# Engineering a nanobody against a single-stranded DNA-binding protein

The target was the single-stranded DNA-binding protein of a Saprospiraceae bacterium.

Target sequence: MVSFKNKVQLIGYIGQEVQLRKLNNGTSVATISLATNNSYKKANGEVVKTTDWHTLIAWGRTAELFHELTGKGKQVAICGQLRYNTYNDKNGKPQRTTQIFVQEFLVLSPADKHSSK

Starting nanobody, numbered sequentially along the chain: DVQLVESGGGLVQPGGSLRLSCAYSGSGFFLYSMDWYRQAPGKERELVAGIAVYGGGSADSTNYADSVKGRFTISRDSAKNTVYLQMNSLKPEDTAVYYCNAYVVIRAVLGEYWGQGTQVTVSS

Predicted structure:
């Protein structure tokens, strides 16, 4: 159960075009912006709707498939791992950014009508 | 924004060694690859060596141009945010301006960045 120590599952919508790049070692990398929508009710009855944005990173064949099979507005389910990078901003304050390294994904949206044969 | 600063260039005799450094800095980014390119006067910029930081596994992946294999070694020190190019057994044909090039992601946007270059001169 090694994956249980750091496991993320999300279902959401791709917010921007999936970017794919082949690096000089031949390995592909894809960057994906995923939106998850939430709502909750305050004590006074007001409904608050929020969107959380997640940065997804995929490597190799997973990256190629993600770029090939998905795009802006598509709904996907992903499984992956949290990764963090810490840095100091221009004012010297510590900051942290988070990415999700995609291990597996499923496309939940219908296929596009126009596709290559 | 991202900044790349090369250092370690200079004049060296044939058969000598130099170690180039590319220090990367900025806010809110993940480094995906760092490559060294070189450009001699009147020639096109060419890939020398590269390192892929997140190449689908836990270990970095390296690659080299045929002309430098066995003589040059690329490495990364993530604690210092620096990529190194160890250049051994230098030849006059290695004379060039050396540039570091990085692919990074900032808020899900993939970007390419270049350093200013550092001169390497191999001559008697």
């Amino acid at each position: 159960m090694v994956s249980f120590k750091n496991k993320v599952q999300l279902i959401g919508y791709i917010g921007q075009e999936v970017q794919l790049r082949k690096l000089n070692n031949g390995t592909s990398v894809a960057t994906i912006s995923l939106a998850t929508n939430n709502s909750y009710k305050k004590a006074n009855g007001e409904v608050v709707k929020t969107t959380d944005w997640h940065t997804l990173i995929a490597w190799g064949r997973t990256a190629e498939l993600f770029h090939e099979l998905t795009g802006k507005g598509k709904q996907v389910a992903i499984c992956g791992q949290l990764r963090y990078n810490t840095y100091n901003d221009k004012n010297g304050k510590p900051q942290r950014t988070t990415q999700i390294f995609v291990q597996e994904f499923l496309v939940l949206s219908p296929a596009d009508k126009h596709s290559s044969k | 924004d991202v900044q790349l600063v090369e250092s370690g260039g200079g004049l060296v005799q044939p058969g000598g060694s130099l170690r180039l450094s590319c220090a990367y800095s900025g806010s809110g980014f993940f480094l995906y690859s760092m490559d060294w390119y070189r450009q001699a006067p009147g020639k096109e910029r060419e890939l020398v060596a590269g390192i892929a930081v997140y190449g689908g596994g836990s270990a970095d992946s390296t690659n080299y141009a045929d002309s430098v294999k066995g003589r040059f070694t690329i490495s990364r020190d993530s604690a210092k945010n620096t990529v190194y190019l160890q250049m051994n057994s230098l030849k006059p044909e290695d004379t060039a301006v050396y540039y570091c090039n990085a692919y990074v992601v900032i808020r899900a946007v993939l970007g390419e960045y270049w350093g200013q270059g550092t001169q390497v001169t191999v001559s008697s």

Binding was never measured; all structures and outcomes described here were computed predictions.

1. The swap Y32F, in the binder's CDR1, increased predicted affinity. Tyrosine had rested on target V29, I57 and W59 and hydrogen-bonded to Q99. Phenylalanine gave up that bond but also reached target L23 and T31, while binder F30 gained contact with target I57 and W59. Removing the hydroxyl may have let both rings settle onto this largely nonpolar patch. The variant became the parent sequence, on which the next swap was made.

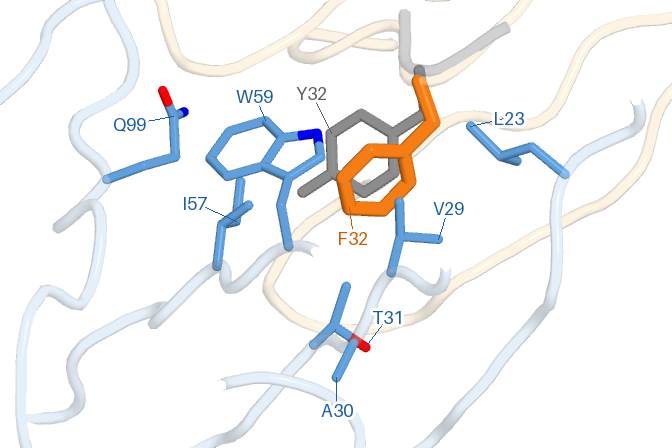
Y32F, with the old side chain in gray, the new one in orange, and target residues including L23, V29, I57, W59 and Q99 in blue. In every panel, a dashed line is a polar contact in that particular model; a bond that most other predictions lack is treated as absent in the text.

2. With Y103D in CDR3, predicted affinity stayed about the same. Tyrosine had lain against target R21 and hydrogen-bonded to it; aspartate formed a salt bridge there and touched target L23. One useful interaction had probably replaced another of similar value, and the swap was not kept.

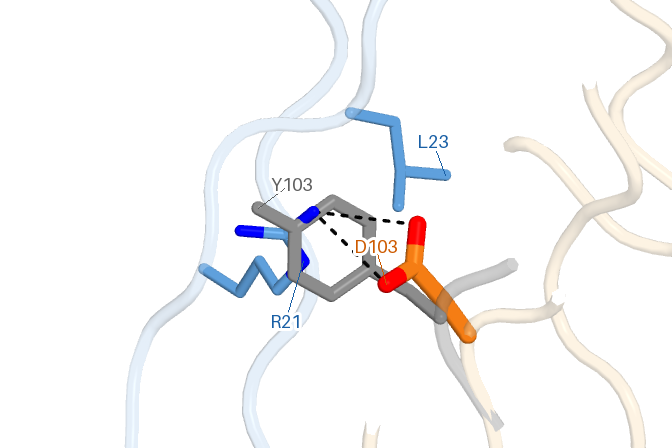
Y103D beside target R21 and L23.

3. Predicted affinity decreased with A108L in CDR3. Alanine had fitted against target S33 and T55, its backbone hydrogen-bonded to T31. The leucine variant could not be placed reliably on the target, so crowding by the larger side chain was only a possible explanation. Alanine stayed.

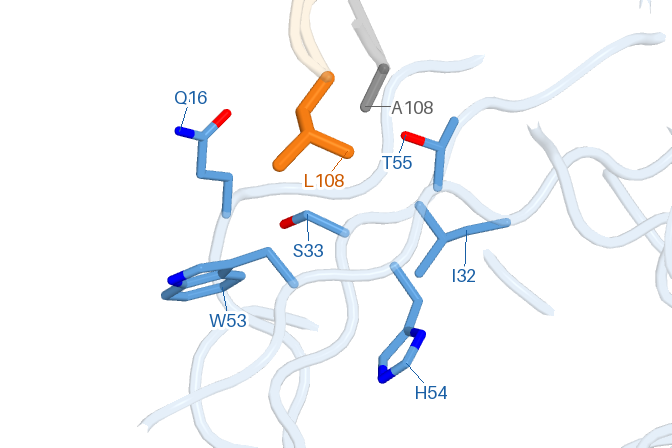
A108L with nearby target residues, including S33, W53 and T55.

4. R107T, also in CDR3, made little difference to predicted affinity. Both side chains only grazed target T55, suggesting that neither contributed much. Contacts shifted elsewhere without net benefit, and the parent sequence was retained.

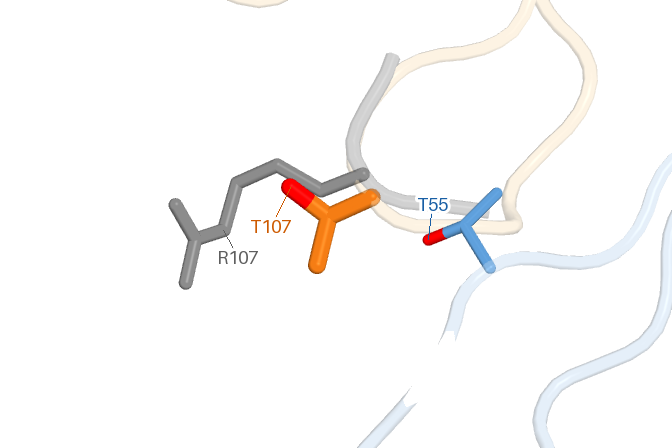
R107T next to target T55.

5. The CDR3 swap L110F increased predicted affinity. Leucine had contacted target Q19 and R21. Phenylalanine kept these contacts and the backbone hydrogen bond to Q19, and extended across L20, V29, A30 and T31. Its broad, flat ring probably covered these target strands more fully. Some contacts were lost elsewhere, but binder G26 formed a backbone hydrogen bond with target N88, and binder Y24 and S27 met target Y87 and Q95, respectively. F110 was carried forward.

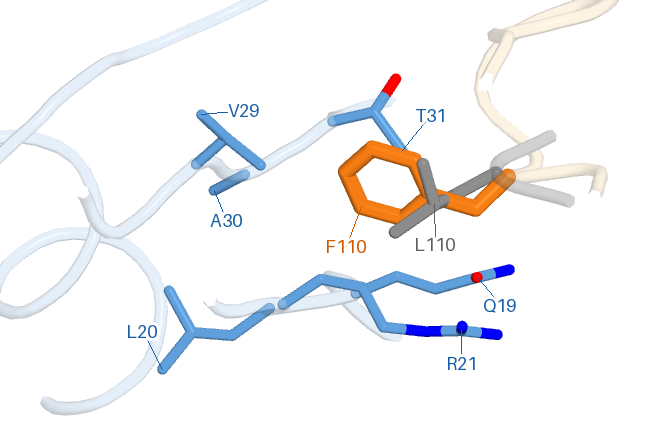
L110F among target Q19, L20, R21, V29, A30 and T31.

6. Introducing G26Q into CDR1 decreased predicted affinity. Glycine's backbone bond to target N88 disappeared, and glutamine merely brushed T86 and Y87. Binder Y24 and F29 also lost their contacts with target Y87. Glycine permits unusual backbone angles, so glutamine may have disturbed the loop while offering little in return. The swap was dropped.

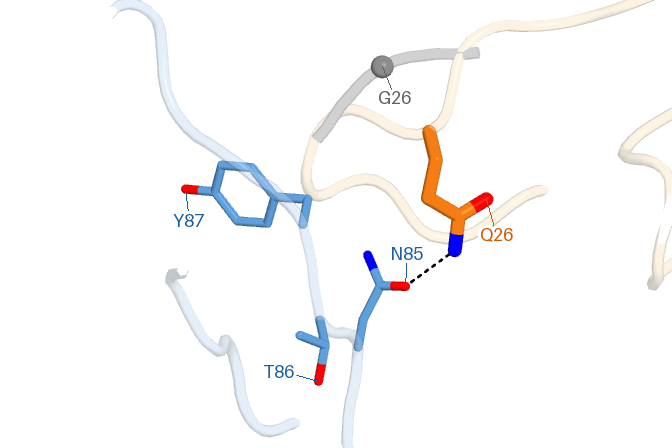
G26Q near target N85, T86 and Y87, with the old binder superimposed on the new pose.

7. A large decrease in predicted affinity followed F29L in CDR1. Phenylalanine had leaned on target Y87, with its backbone bonded to T97. Leucine lost both interactions and made a backbone bond to target N85 instead, and binder G26 parted from target N88. The aromatic contact probably helped position this whole stretch of loop, so the damage spread beyond a single side chain. F29 remained.

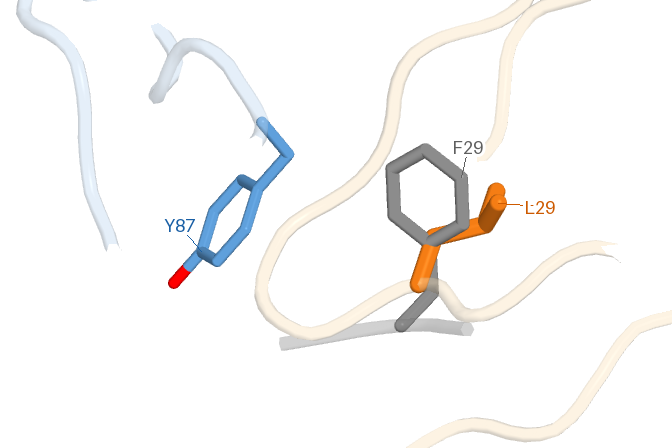
F29L beside target Y87.

8. Y103D, tried again on the parent sequence containing F110, increased predicted affinity. In this background tyrosine had barely reached target R21, whereas aspartate again formed a salt bridge with it. Unlike in variant 2, the charge pair cost no existing hydrogen bond to R21, which plausibly explained the difference. The value of the swap thus depended on the surrounding sequence. D103 was adopted.

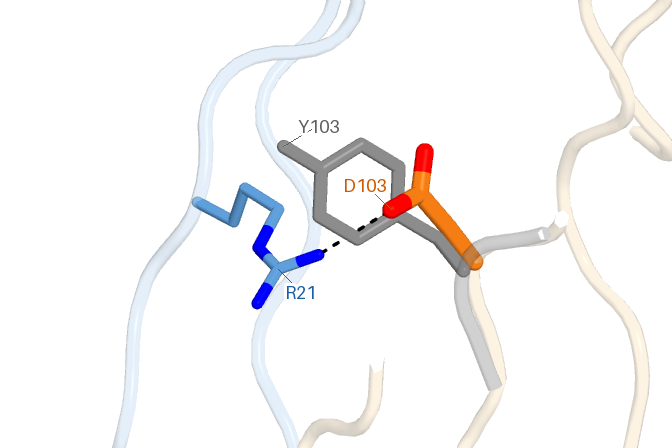
Y103D facing target R21.

9. Predicted affinity increased with F30Y in CDR1. Phenylalanine had contacted target I57, W59, N85, Q99 and F101; tyrosine kept only I57, Q99 and F101, and its hydroxyl showed no bond to the target. Binder Y54 gained a backbone hydrogen bond to target W59, while binder S61 lost its bond to target N25. These mixed changes did not clearly explain the gain. Y30 entered the parent sequence.

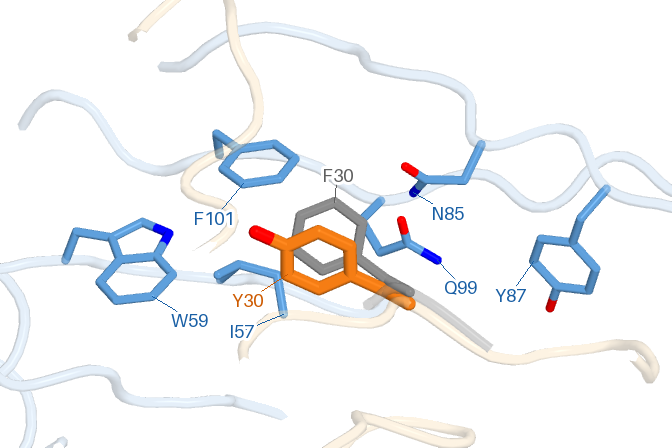
F30Y among target I57, W59, N85, Y87, Q99 and F101.

10. The CDR1 variant G26H left predicted affinity essentially unchanged. Like glutamine, histidine lost the backbone bond to target N88, but its ring settled against Y87. Binder F29 lost its contacts, while binder S27 and G28 formed hydrogen bonds to target T86 and T97, respectively. This alternative arrangement apparently made up for the losses in a way that glutamine had not. Glycine was retained.

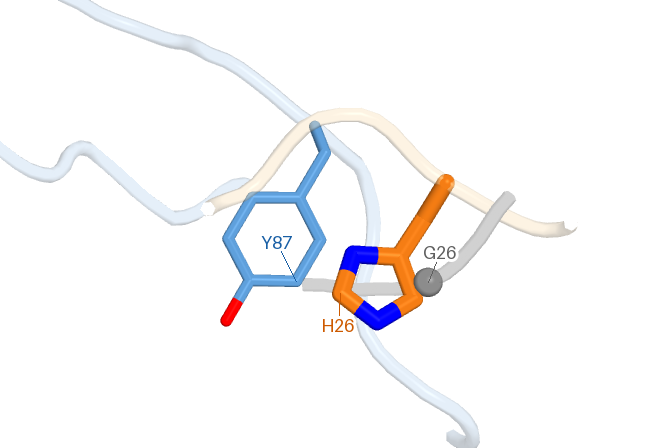
G26H near target Y87, with the old binder overlaid on the new pose.

11. Reversing the first swap with F32Y had no appreciable effect on predicted affinity. Either ring contacted target L23, V29 and W59, and the original bond to Q99 did not return. Phenylalanine's earlier advantage therefore seemed to depend on the background, with no general penalty for a hydroxyl here. The parent sequence kept F32.

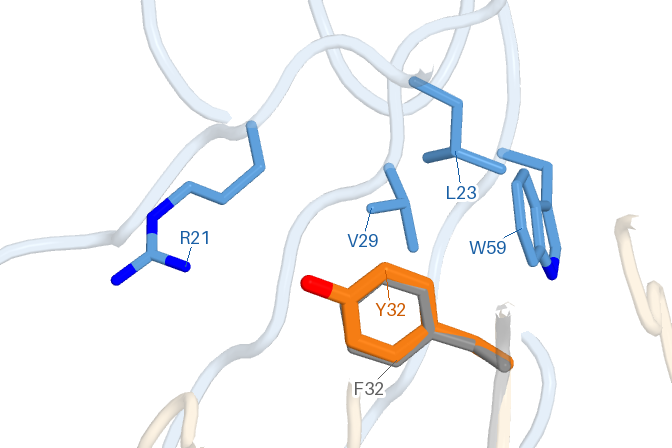
F32Y with target R21, L23, V29 and W59.

12. Predicted affinity held roughly steady with S33Y in CDR1. Serine had touched target L23, and tyrosine also reached N24 without altering other contacts. There appeared to be room for a ring but little reward for it, and serine stayed.

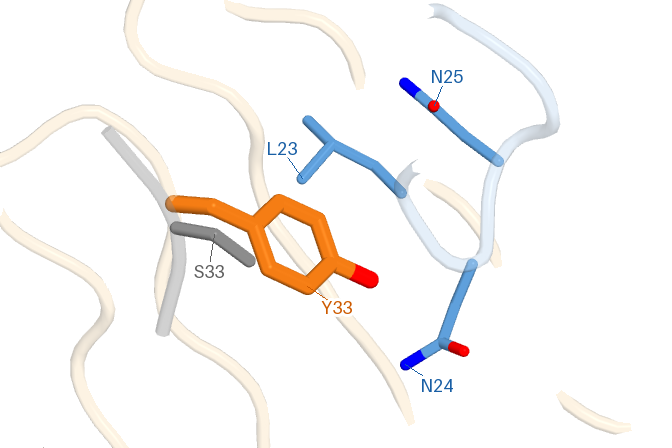
S33Y alongside target L23, N24 and N25.

13. G111I in CDR3 was about neutral for predicted affinity. Glycine had only skimmed target R21, and isoleucine found no lasting contact. The added hydrophobic bulk presumably had no target surface to cover. It was not carried forward.

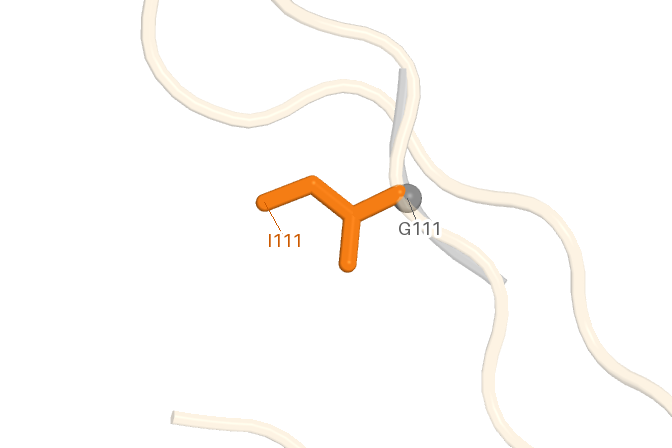
G111I, with no target residue close enough to be drawn.

14. The CDR1 swap S27F sharply decreased predicted affinity. Both residues contacted target Q95, so the local contacts did not explain the drop. Farther away, binder Y54 lost its hydrogen bonds to target N25 and W59, hinting that the bulky ring had altered how the nanobody sat. The variant was discarded.

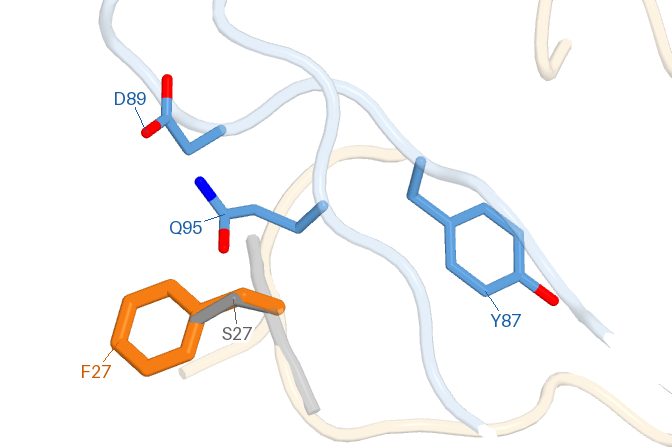
S27F near target Y87, D89 and Q95.

15. Little change in predicted affinity came from D35T in CDR1. Aspartate's hydrogen bond to target N24 gave way to a glancing contact, while binder S61 regained its bond to target N25. The lost bond was perhaps minor, or offset by the new one. D35 was retained.

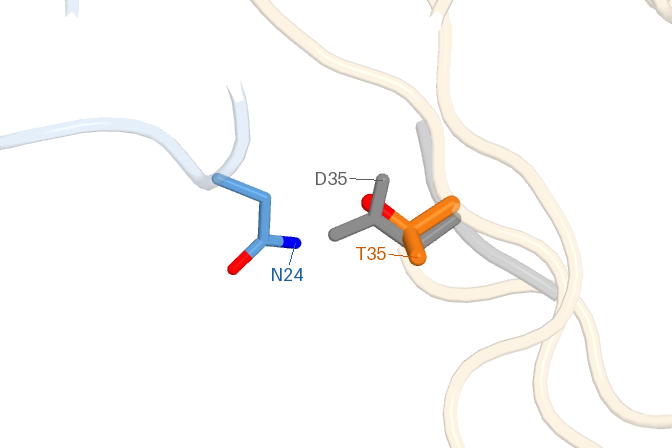
D35T beside target N24.

16. With A52P in CDR2, predicted affinity decreased. Alanine and proline both made only marginal contact with target L23 and N25, but nearby binder Y54 lost its hydrogen bonds to target N25 and W59. Proline restricts the backbone and may have reshaped the loop that presented Y54. The parent sequence stood.

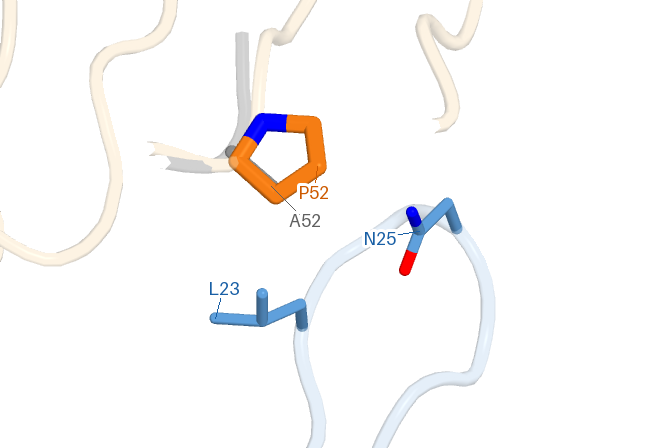
A52P near target L23 and N25.

17. Y54K in CDR2 decreased predicted affinity. Lysine still lay against target W59 but lacked both tyrosine's hydrogen bond to N25 and its backbone bond to W59. A flexible, charged chain was probably a poor substitute for a rigid ring with a polar tip. Tyrosine was kept.

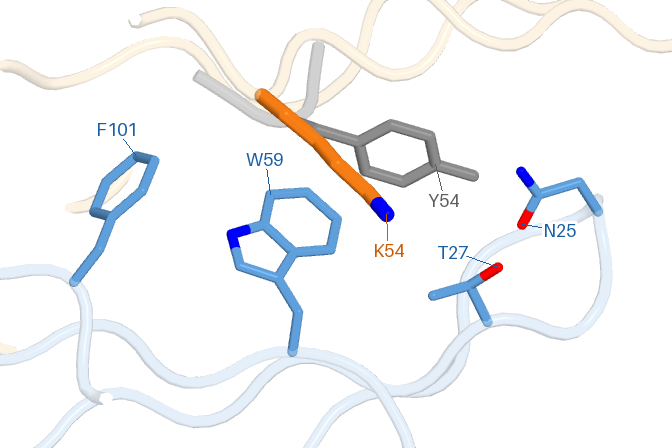
Y54K among target N25, T27, W59 and F101.

The best design was variant 9, carrying F30Y+Y32F+Y103D+L110F. Its predicted affinity was far higher than that of the starting nanobody, and its interface was modelled with confidence.

Final sequence: DVQLVESGGGLVQPGGSLRLSCAYSGSGFYLFSMDWYRQAPGKERELVAGIAVYGGGSADSTNYADSVKGRFTISRDSAKNTVYLQMNSLKPEDTAVYYCNADVVIRAVFGEYWGQGTQVTVSS

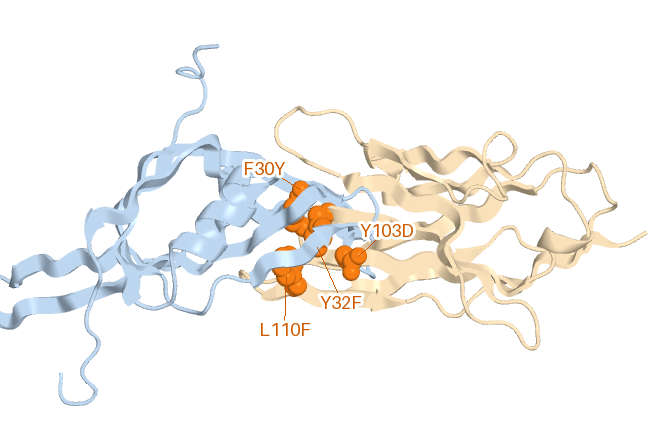
The whole final complex, with the target in pale blue, the binder in pale orange, and side chains that differ from the start as orange spheres.

Overall, the predictions favored aromatic side chains spread across the target's strands. Binder F110 covered target Q19 to R21 and V29 to T31, and binder F29 met target Y87. Binder Y30 lay on target I57, Q99 and F101, while a ring at binder position 32 covered target L23, V29 and W59, with phenylalanine and tyrosine comparable in the final background. Among polar interactions, they favored an acidic D103 opposite target R21 once F110 was present, and a Y54 able to hydrogen-bond to target N25 and W59.

The predictions also favored keeping binder S27 and A108 small, and position 26 as glycine, though histidine was tolerated. The swaps they argued against most strongly were F29L and S27F, followed by G26Q, A52P, Y54K and A108L. Extra bulk at binder positions 33 and 111 brought no predicted gain.